# Antibody variants against ribosome-associated protein YbcJ

Target YbcJ, whose residues are named without a chain prefix: MATFSLGDHPHVDLCDLMKLEGWVESGAMAKIMISGGHVTVNGVKETRKRCKIVAGQKVEFDGESVTVTA

Starting antibody Fv, with heavy (HC) and light (LC) chains each numbered sequentially: VH: EVQLVQSGAEVKKPGSSVKVSCKASGGFSKIAIVSWVRQAPGQGLEWMGGILLIYGITNYAQKFQGRVTITADESTSTAYMELSSLRSEDTAVYYCARGPVAPYRREVSWGQGTLVTVSS VL: NFMLTQPHSVSESPGKTVTISCTRSSGSIGPNFIYWYQQRPGSAPTTVIYRTDERPSGVPDRFSGSIDSSSNSASLTISGLKTEDEADYYCQSATEEVLGLVFGGGTKLTVL

Here is the predicted structure of the unmutated complex.
């Protein structure tokens, strides 16, 4: 199970998470994928490019997933 | 597992256009990018442009802006690159390369190349 | 935007190790993945390293990739050099533009 630790931060922006996970080559591509409805948070499509992702949420894109942890 | 097969070599006159095709086999992912790259004789690889297949979004290198058009036909799993106003310096091998938007899981696949010769 | 600079040629004897550098001219090399392609004469390029340090299936483990932030460069290292490794090698990175790519100028590897 893939995880992403927030460390000392309270959240991470969805587009930044996708870039940090290497799911996209650029933040611009992340924003296109999010606004197009290709990304889910806890199984629900999320179209807000800067949606704040907090500990306990699961993010999925194109068959990849990551669970965010504290 | 994805194979890219390009159209055959072409001989063109200056001022004309060429359209090179690139057909994917083995499954055509909707969330994929096709890039077009050329290589002049004895030279390196030069990016020309690309297309994000699901939306048809394109971007072109500034050098080719206004002369290159990249399109795709989802029904035939084929991408196209058309270069207009050909000159002798456009003589090159033209490659398509295909990879997913999420590149960390898969490598880029290359077509076999298409030689375009521009001579009078 | 930026350039990727490679040595024009490198040479080394069979069985030895060679390193090919790929230096980014501006902006940090680290945030973006680096790809390495091998091209034998008369053939299309093939991928030998993707995602900076990953090998495709079928590529021998004597091929490895790395990044050095202090020199702002990536490297392809080939150990146990074989005559079949003689080829041109290109590095490539994405730009910040959607779909944008930059290739290094290429390095001719000669195995003597």
């Amino acid at each position: 199970m893939a995880t992403f630790s927030l460390g000392d931060h309270p959240h991470v922006d969805l587009c930044d998470l996708m870039k940090l996970e290497g799911w996209v080559e650029s933040g611009a591509m992340a924003k296109i994928m999010i606004s197009g409805g290709h990304v889910t948070v806890n199984g629900v499509k999320e179209t807000r490019k800067r949606c704040k992702i907090v500990a306990g949420q699961k993010v999925e894109f194109d068959g990849e997933s990551v669970t965010v942890t504290a | 597992e994805v194979q890219l097969v390009q159209s055959g070599a072409e001989v063109k006159k200056p001022g004309s256009s060429v359209k090179v095709s690139c057909k994917a086999s083995g499954g055509f992912s909707k969330i994929a990018i096709v890039s077009w790259v050329r290589q002049a004789p004895g030279q390196g690889l030069e990016w020309m442009g690309g297309i994000l297949l699901i939306y048809g979004i394109t971007n072109y290198a500034q050098k080719f802006q206004g002369r290159v058009t990249i399109t795709a036909d989802e029904s035939t799993s084929t991408a196209y690159m058309e270069l207009s106003s050909l000159r002798s310096e456009d003589t090159a091998v033209y490659y398509c390369a295909r990879g997913p938007v999420a590149p960390y899981r898969r490598e880029v696949s290359w077509g076999q190349g298409t030689l375009v010769t521009v001579s009078s | 935007n930026f350039m990727l600079t490679q040595p024009h040629s490198v040479s080394e004897s069979p069985g030895k190790t060679v390193t090919i550098s790929c230096t980014r001219s501006s902006g940090s090399i680290g945030p973006n993945f680096i790809y390495w392609y091998q091209q034998r004469p008369g053939s299309a390029p093939t991928t030998v390293i993707y995602r900076t340090d990953e090998r495709p299936s079928g590529v021998p483990d004597r091929f490895s990739g790395s990044i050095d932030s202090s020199s702002n460069s990536a490297s392809l290292t080939i150990s146990g050099l074989k005559t079949e490794d003689e080829a041109d090698y290109y590095c490539q990175s994405a730009t910040e533009e959607v779909l944008g790519l930059v290739f290094g100028g290429g390095t001719k590897l000669t195995v003597l």

All structures and outcomes here come from computational prediction, not from measurement.

## HC loops 1 and 2 and the LC rim

What does HC I31L do? It ranks better and becomes the incumbent. Isoleucine lies against target F61 and D62, whereas leucine sits between M33 and F61, plausibly a better setting for a nonpolar side chain. HC Y104 and HC R105 also gain hydrogen bonds to the target backbone, though some packing is lost elsewhere.

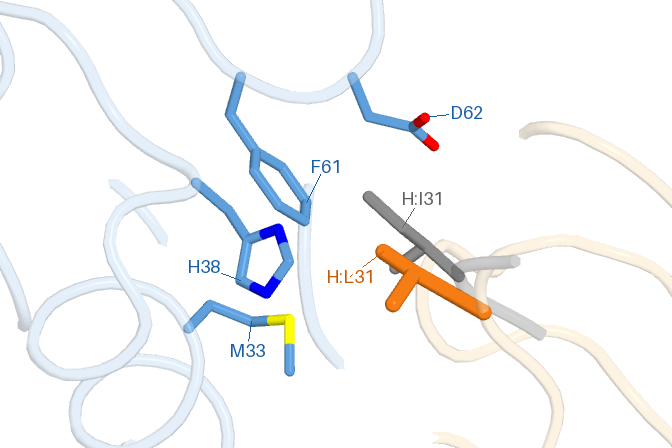
HC I31L is shown with the old side chain in gray, the new one in orange, and target M33, H38, F61 and D62 in blue. In every panel, a dashed line is a polar contact in that particular model; a bond that most other predictions lack is treated as absent in the text.

How does LC F33L/E96Y fare? The calculation disfavors it. The LC F33 ring covers target G22, where the lack of a side chain can leave room for a flat group, but leucine only grazes E25. LC Y96 loses the glutamate's faint contacts around target S26. Either edit could be responsible.

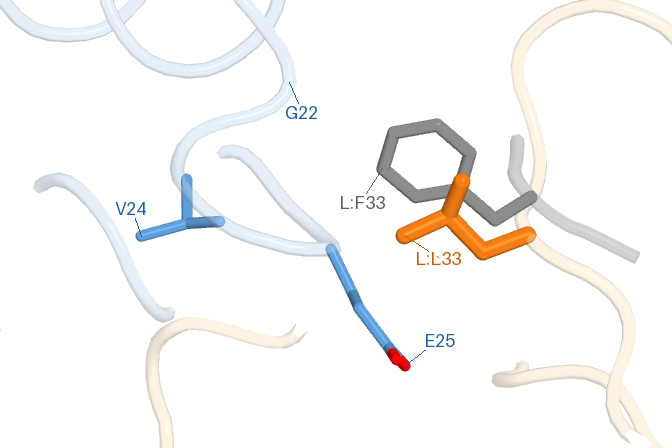
LC F33L appears beside target G22, V24 and E25.

What happens with HC L31E? It is predicted to weaken binding. Packing against target M33 and F61 disappears, and the new carboxylate lies near D62, where like charges probably repel.

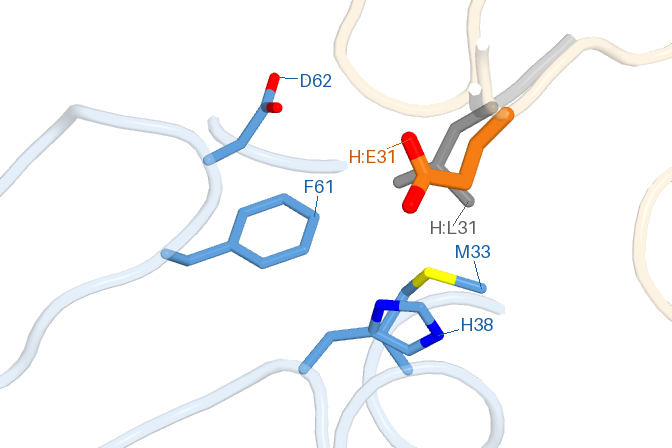
HC L31E is drawn with target M33, H38, F61 and D62.

Where does HC Y55F/LC E97F rank? It ranks worse than the incumbent. HC F55 spreads from target I32 onto M33, G36 and H38, but lacks the hydroxyl that bonds to H38. That bond may outweigh the added packing, although LC F97 also gives up light contact with target S26 and A28.

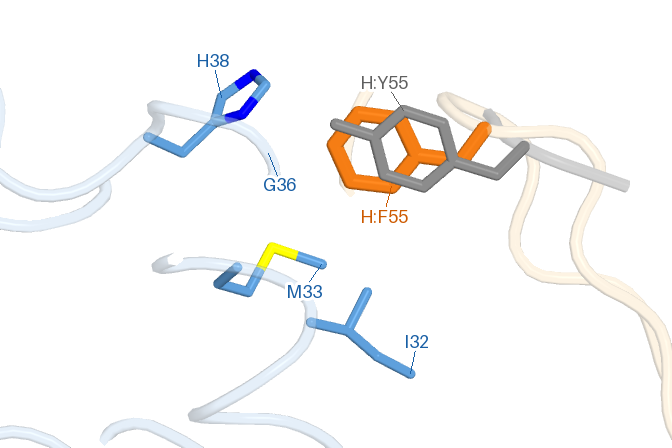
HC Y55F is seen with target I32, M33, G36 and H38.

What about HC L31V/LC L99F? This variant is predicted to be damaging. The shorter valine still meets target M33 and F61 and adds D62, while LC F99 brushes E25 and S26 in place of M29. The antibody shifts, and HC I57 and HC V101 lose their packing against the target helix. Neither edit can be blamed alone.

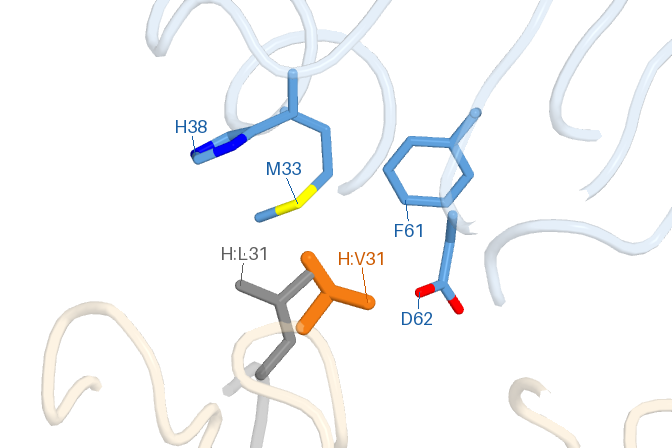
HC L31V is shown among target M33, H38, F61 and D62.

How does HC L31S compare? It ranks far worse. The antibody cannot be placed reliably, so there are no new contacts to read. Serine is presumably too small and polar to replace leucine against target M33 and F61.

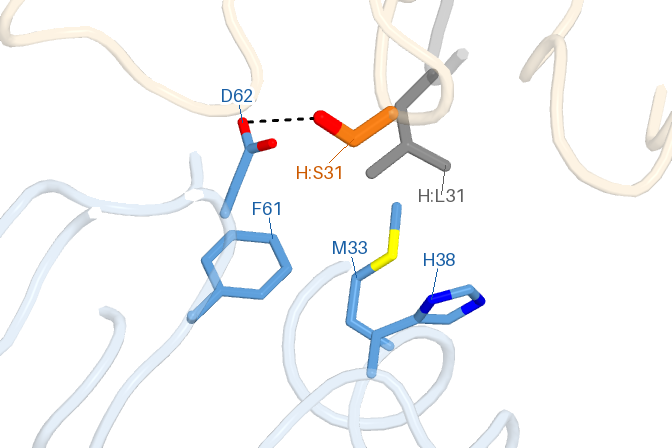
HC L31S is pictured with target M33, H38, F61 and D62.

What follows from HC I33Y/LC T95Q? Predicted binding weakens. Tyrosine turns a glancing contact with target M29 into firm packing, while LC position 95 still only skims S26. However, HC V101 loses target M29 and HC P103 loses V24 and E25, suggesting that the bulky ring crowds the neighboring loop.

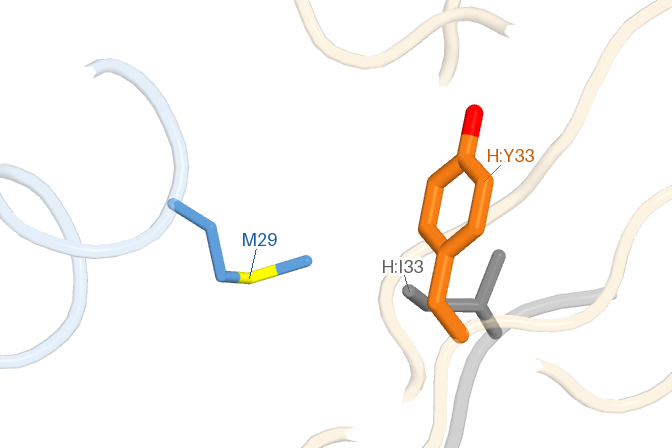
HC I33Y appears next to target M29.

What is the effect of HC Y55S? It is disfavored by the calculation. Serine makes no lasting contact, giving up both the packing against target I32 and the hydrogen bond to H38. A hydroxyl apparently helps here only on a side chain long enough to deliver it.

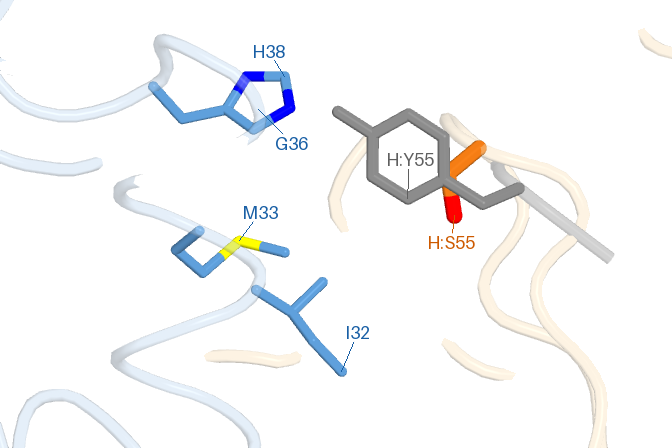
HC Y55S is drawn beside target I32, M33, G36 and H38.

And LC F33N/E97T? The pair is predicted to be tolerated, ranking about level, and the incumbent stays. Asparagine only grazes target G22 and V24, while threonine keeps the faint contacts with S26 and A28. A new hydrogen bond from LC R51 to the target E21 backbone and a salt bridge from LC E96 to K19 may offset the lost ring.

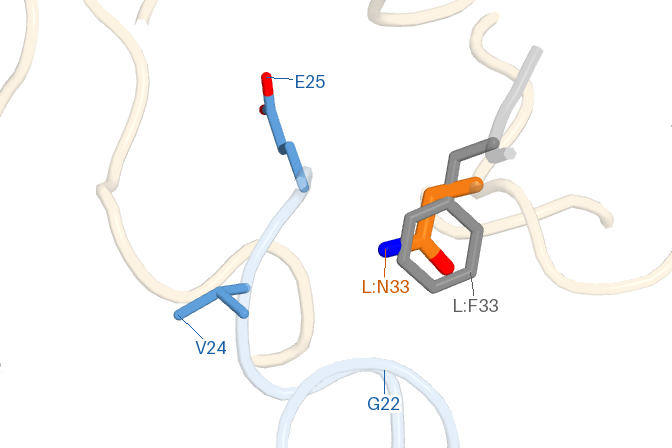
LC F33N is shown with target G22, V24 and E25.

## HC loop 3 and the surrounding contacts

How does HC A102N/Y104R fare? It ranks far better and becomes the incumbent. Where alanine hardly reaches the target, asparagine rests against W23 and hydrogen-bonds to D62. Arginine keeps the tyrosine's packing against target W23 and E64, but trades its hydrogen bonds to F61 and D62 for salt bridges with E21 and E64 and a bond to the E21 backbone. Both edits look suited to this acidic surface, and the variant does not separate them.

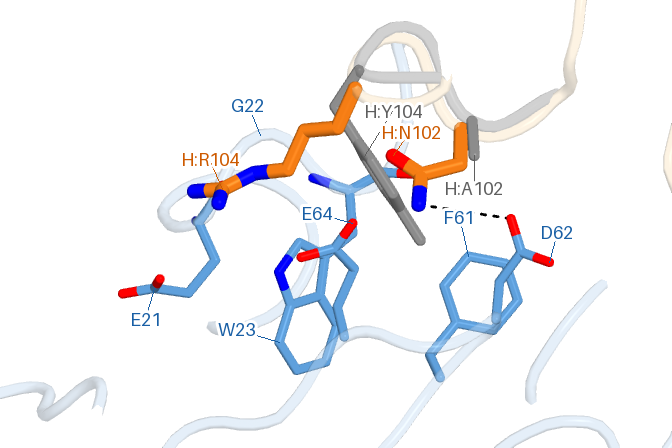
HC A102N/Y104R is seen with target E21, G22, W23, F61, D62 and E64.

What does HC F28T/R104Y do? It is predicted to be advantageous, and both edits carry forward. The restored tyrosine lies across target G22, W23 and E64 without the salt bridges, while HC N102 leaves W23 and bonds to the D62 backbone. Neither residue at HC position 28 holds a target contact, so the contacts do not clearly explain the gain. Arginine is evidently dispensable, which points to HC N102 as a likely source of the previous advance.

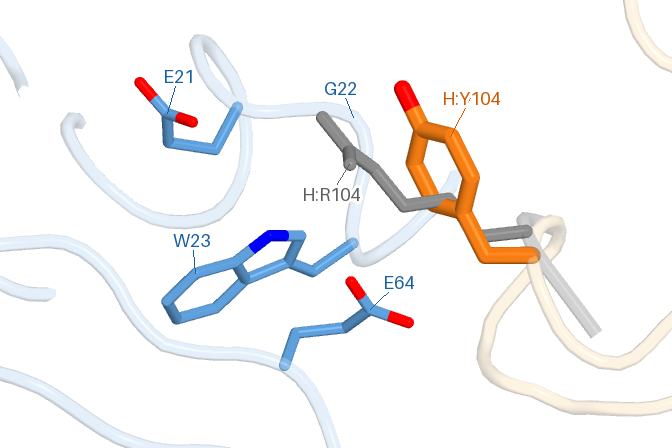
HC R104Y appears with target E21, G22, W23 and E64.

Where does LC P31S/P56A rank? It is about even with the incumbent and is not kept. Unlike proline, serine has a backbone NH, and the LC S31 backbone hydrogen-bonds to target K19, which proline only brushes. LC position 56 has no persistent target contact either way.

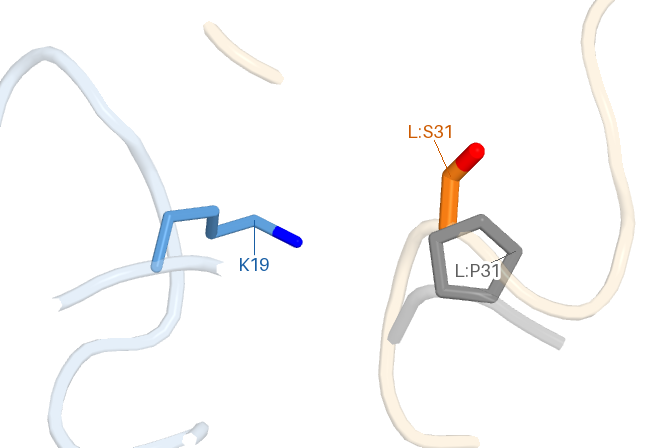
LC P31S is drawn next to target K19.

What happens with HC L52K/LC E96N? The calculation strongly disfavors it, and no dependable binding arrangement emerges. In the incumbent, HC L52 leans on target M29, while LC E96 merely skims S26 and A28. A charge in the nonpolar patch is the likelier cause, though the edits are not tested apart.

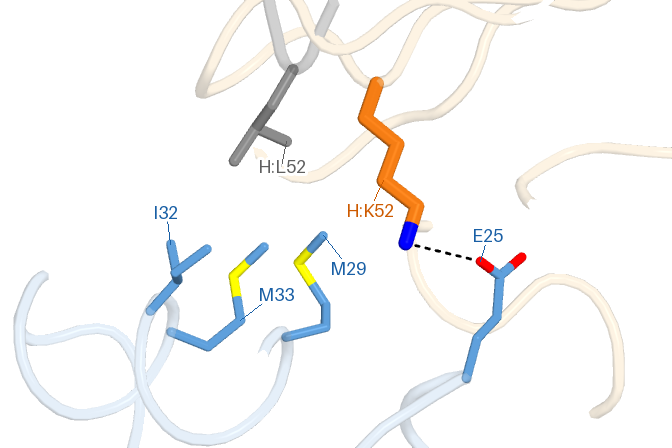
HC L52K is pictured with target E25, M29, I32 and M33.

How does HC N102I/P103M compare? It ranks worse. Isoleucine adds packing against target W23 and E64 but loses the hydrogen bond to the D62 backbone. Methionine extends proline's contacts to target G22 and V24 and forms a backbone bond with W23, while LC Y35 loses its bond to E25. Broader contact may not repay the lost polar bonds or proline's rigidity.

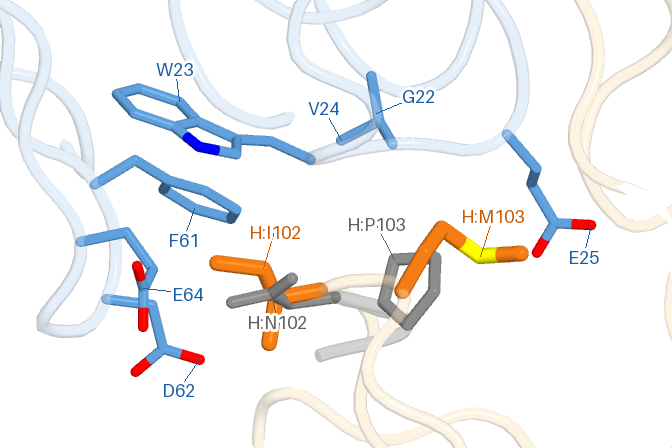
HC N102I/P103M is shown with target G22, W23, V24, E25, F61, D62 and E64.

What does LC P31S do alone? Predicted binding is essentially unchanged, so the incumbent stands. The backbone bond to target K19 again replaces a faint contact, perhaps gaining little because water competes for such bonds at the rim.

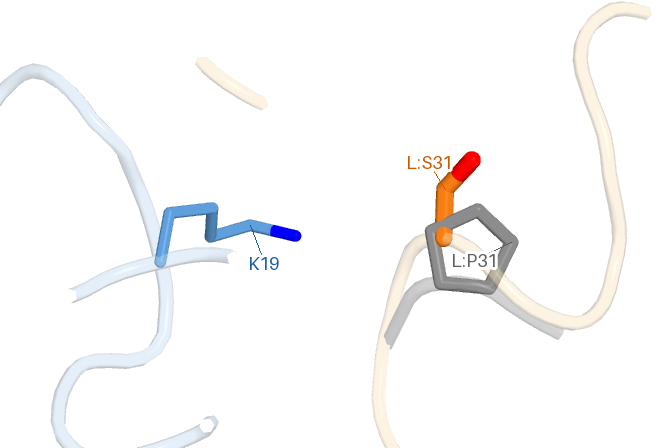
LC P31S appears beside target K19.

What about HC Y55H/LC E96D? It is predicted to be tolerated, with no clear gain, and is not adopted. Histidine loses the packing against target I32 but keeps the hydrogen bond to H38, and aspartate grazes S26 and A28 as glutamate does. Since the phenylalanine and serine variants both lose the H38 bond and rank worse, that bond seems to be what matters most at HC position 55.

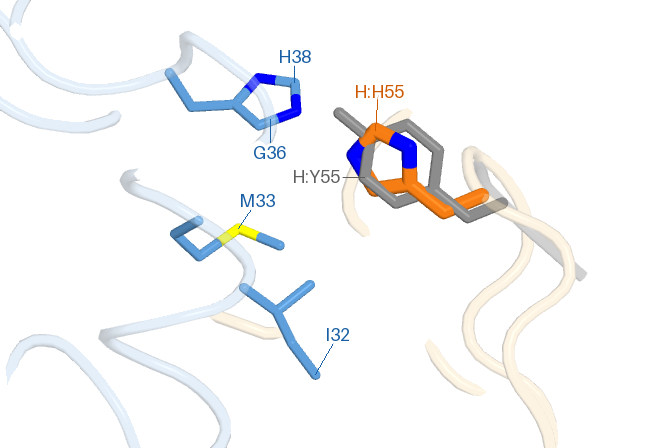
HC Y55H is seen with target I32, M33, G36 and H38.

## The whole interface

The best design carries HC F28T/I31L/A102N, ranks far better than the start and has a confidently predicted interface.

Its sequence: VH: EVQLVQSGAEVKKPGSSVKVSCKASGGTSKLAIVSWVRQAPGQGLEWMGGILLIYGITNYAQKFQGRVTITADESTSTAYMELSSLRSEDTAVYYCARGPVNPYRREVSWGQGTLVTVSS VL: NFMLTQPHSVSESPGKTVTISCTRSSGSIGPNFIYWYQQRPGSAPTTVIYRTDERPSGVPDRFSGSIDSSSNSASLTISGLKTEDEADYYCQSATEEVLGLVFGGGTKLTVL

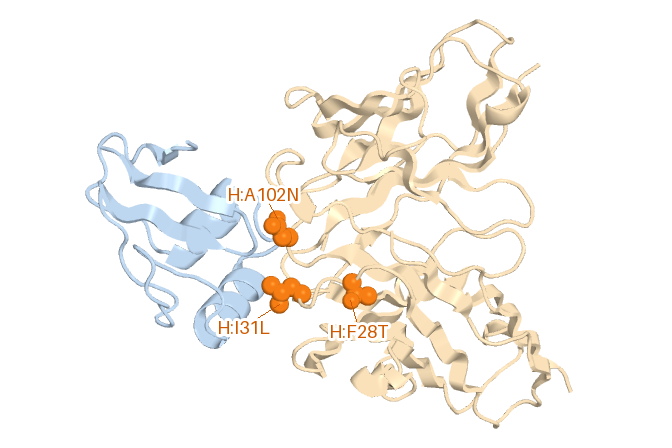
The whole complex shows the target in pale blue, the binder in pale orange and the side chains that differ from the start as orange spheres.

What does YbcJ want from a binder? The predictions favor nonpolar cover for the target helix bearing M29, I32 and M33, and for nearby F61. Leucine is the best residue tried at HC position 31, supported by HC L52, HC I57, HC V101 and LC V98. At HC position 55, they favor a ring that can hydrogen-bond to target H38, either tyrosine or histidine.

Around the acidic residues, the favored design has well-placed hydrogen-bond donors: HC N102 and HC R105 for target D62, and LC N32 and LC Y35 for E25. The rings of HC P103, HC Y104 and LC F33 cover the target loop at G22 and W23.

The predictions argue against a small polar or acidic residue at HC position 31 and against losing the bond to target H38. With less certainty, because the edits come in pairs, they also discourage lysine at HC position 52, a bulky ring at HC position 33 and larger nonpolar replacements at HC positions 102 and 103.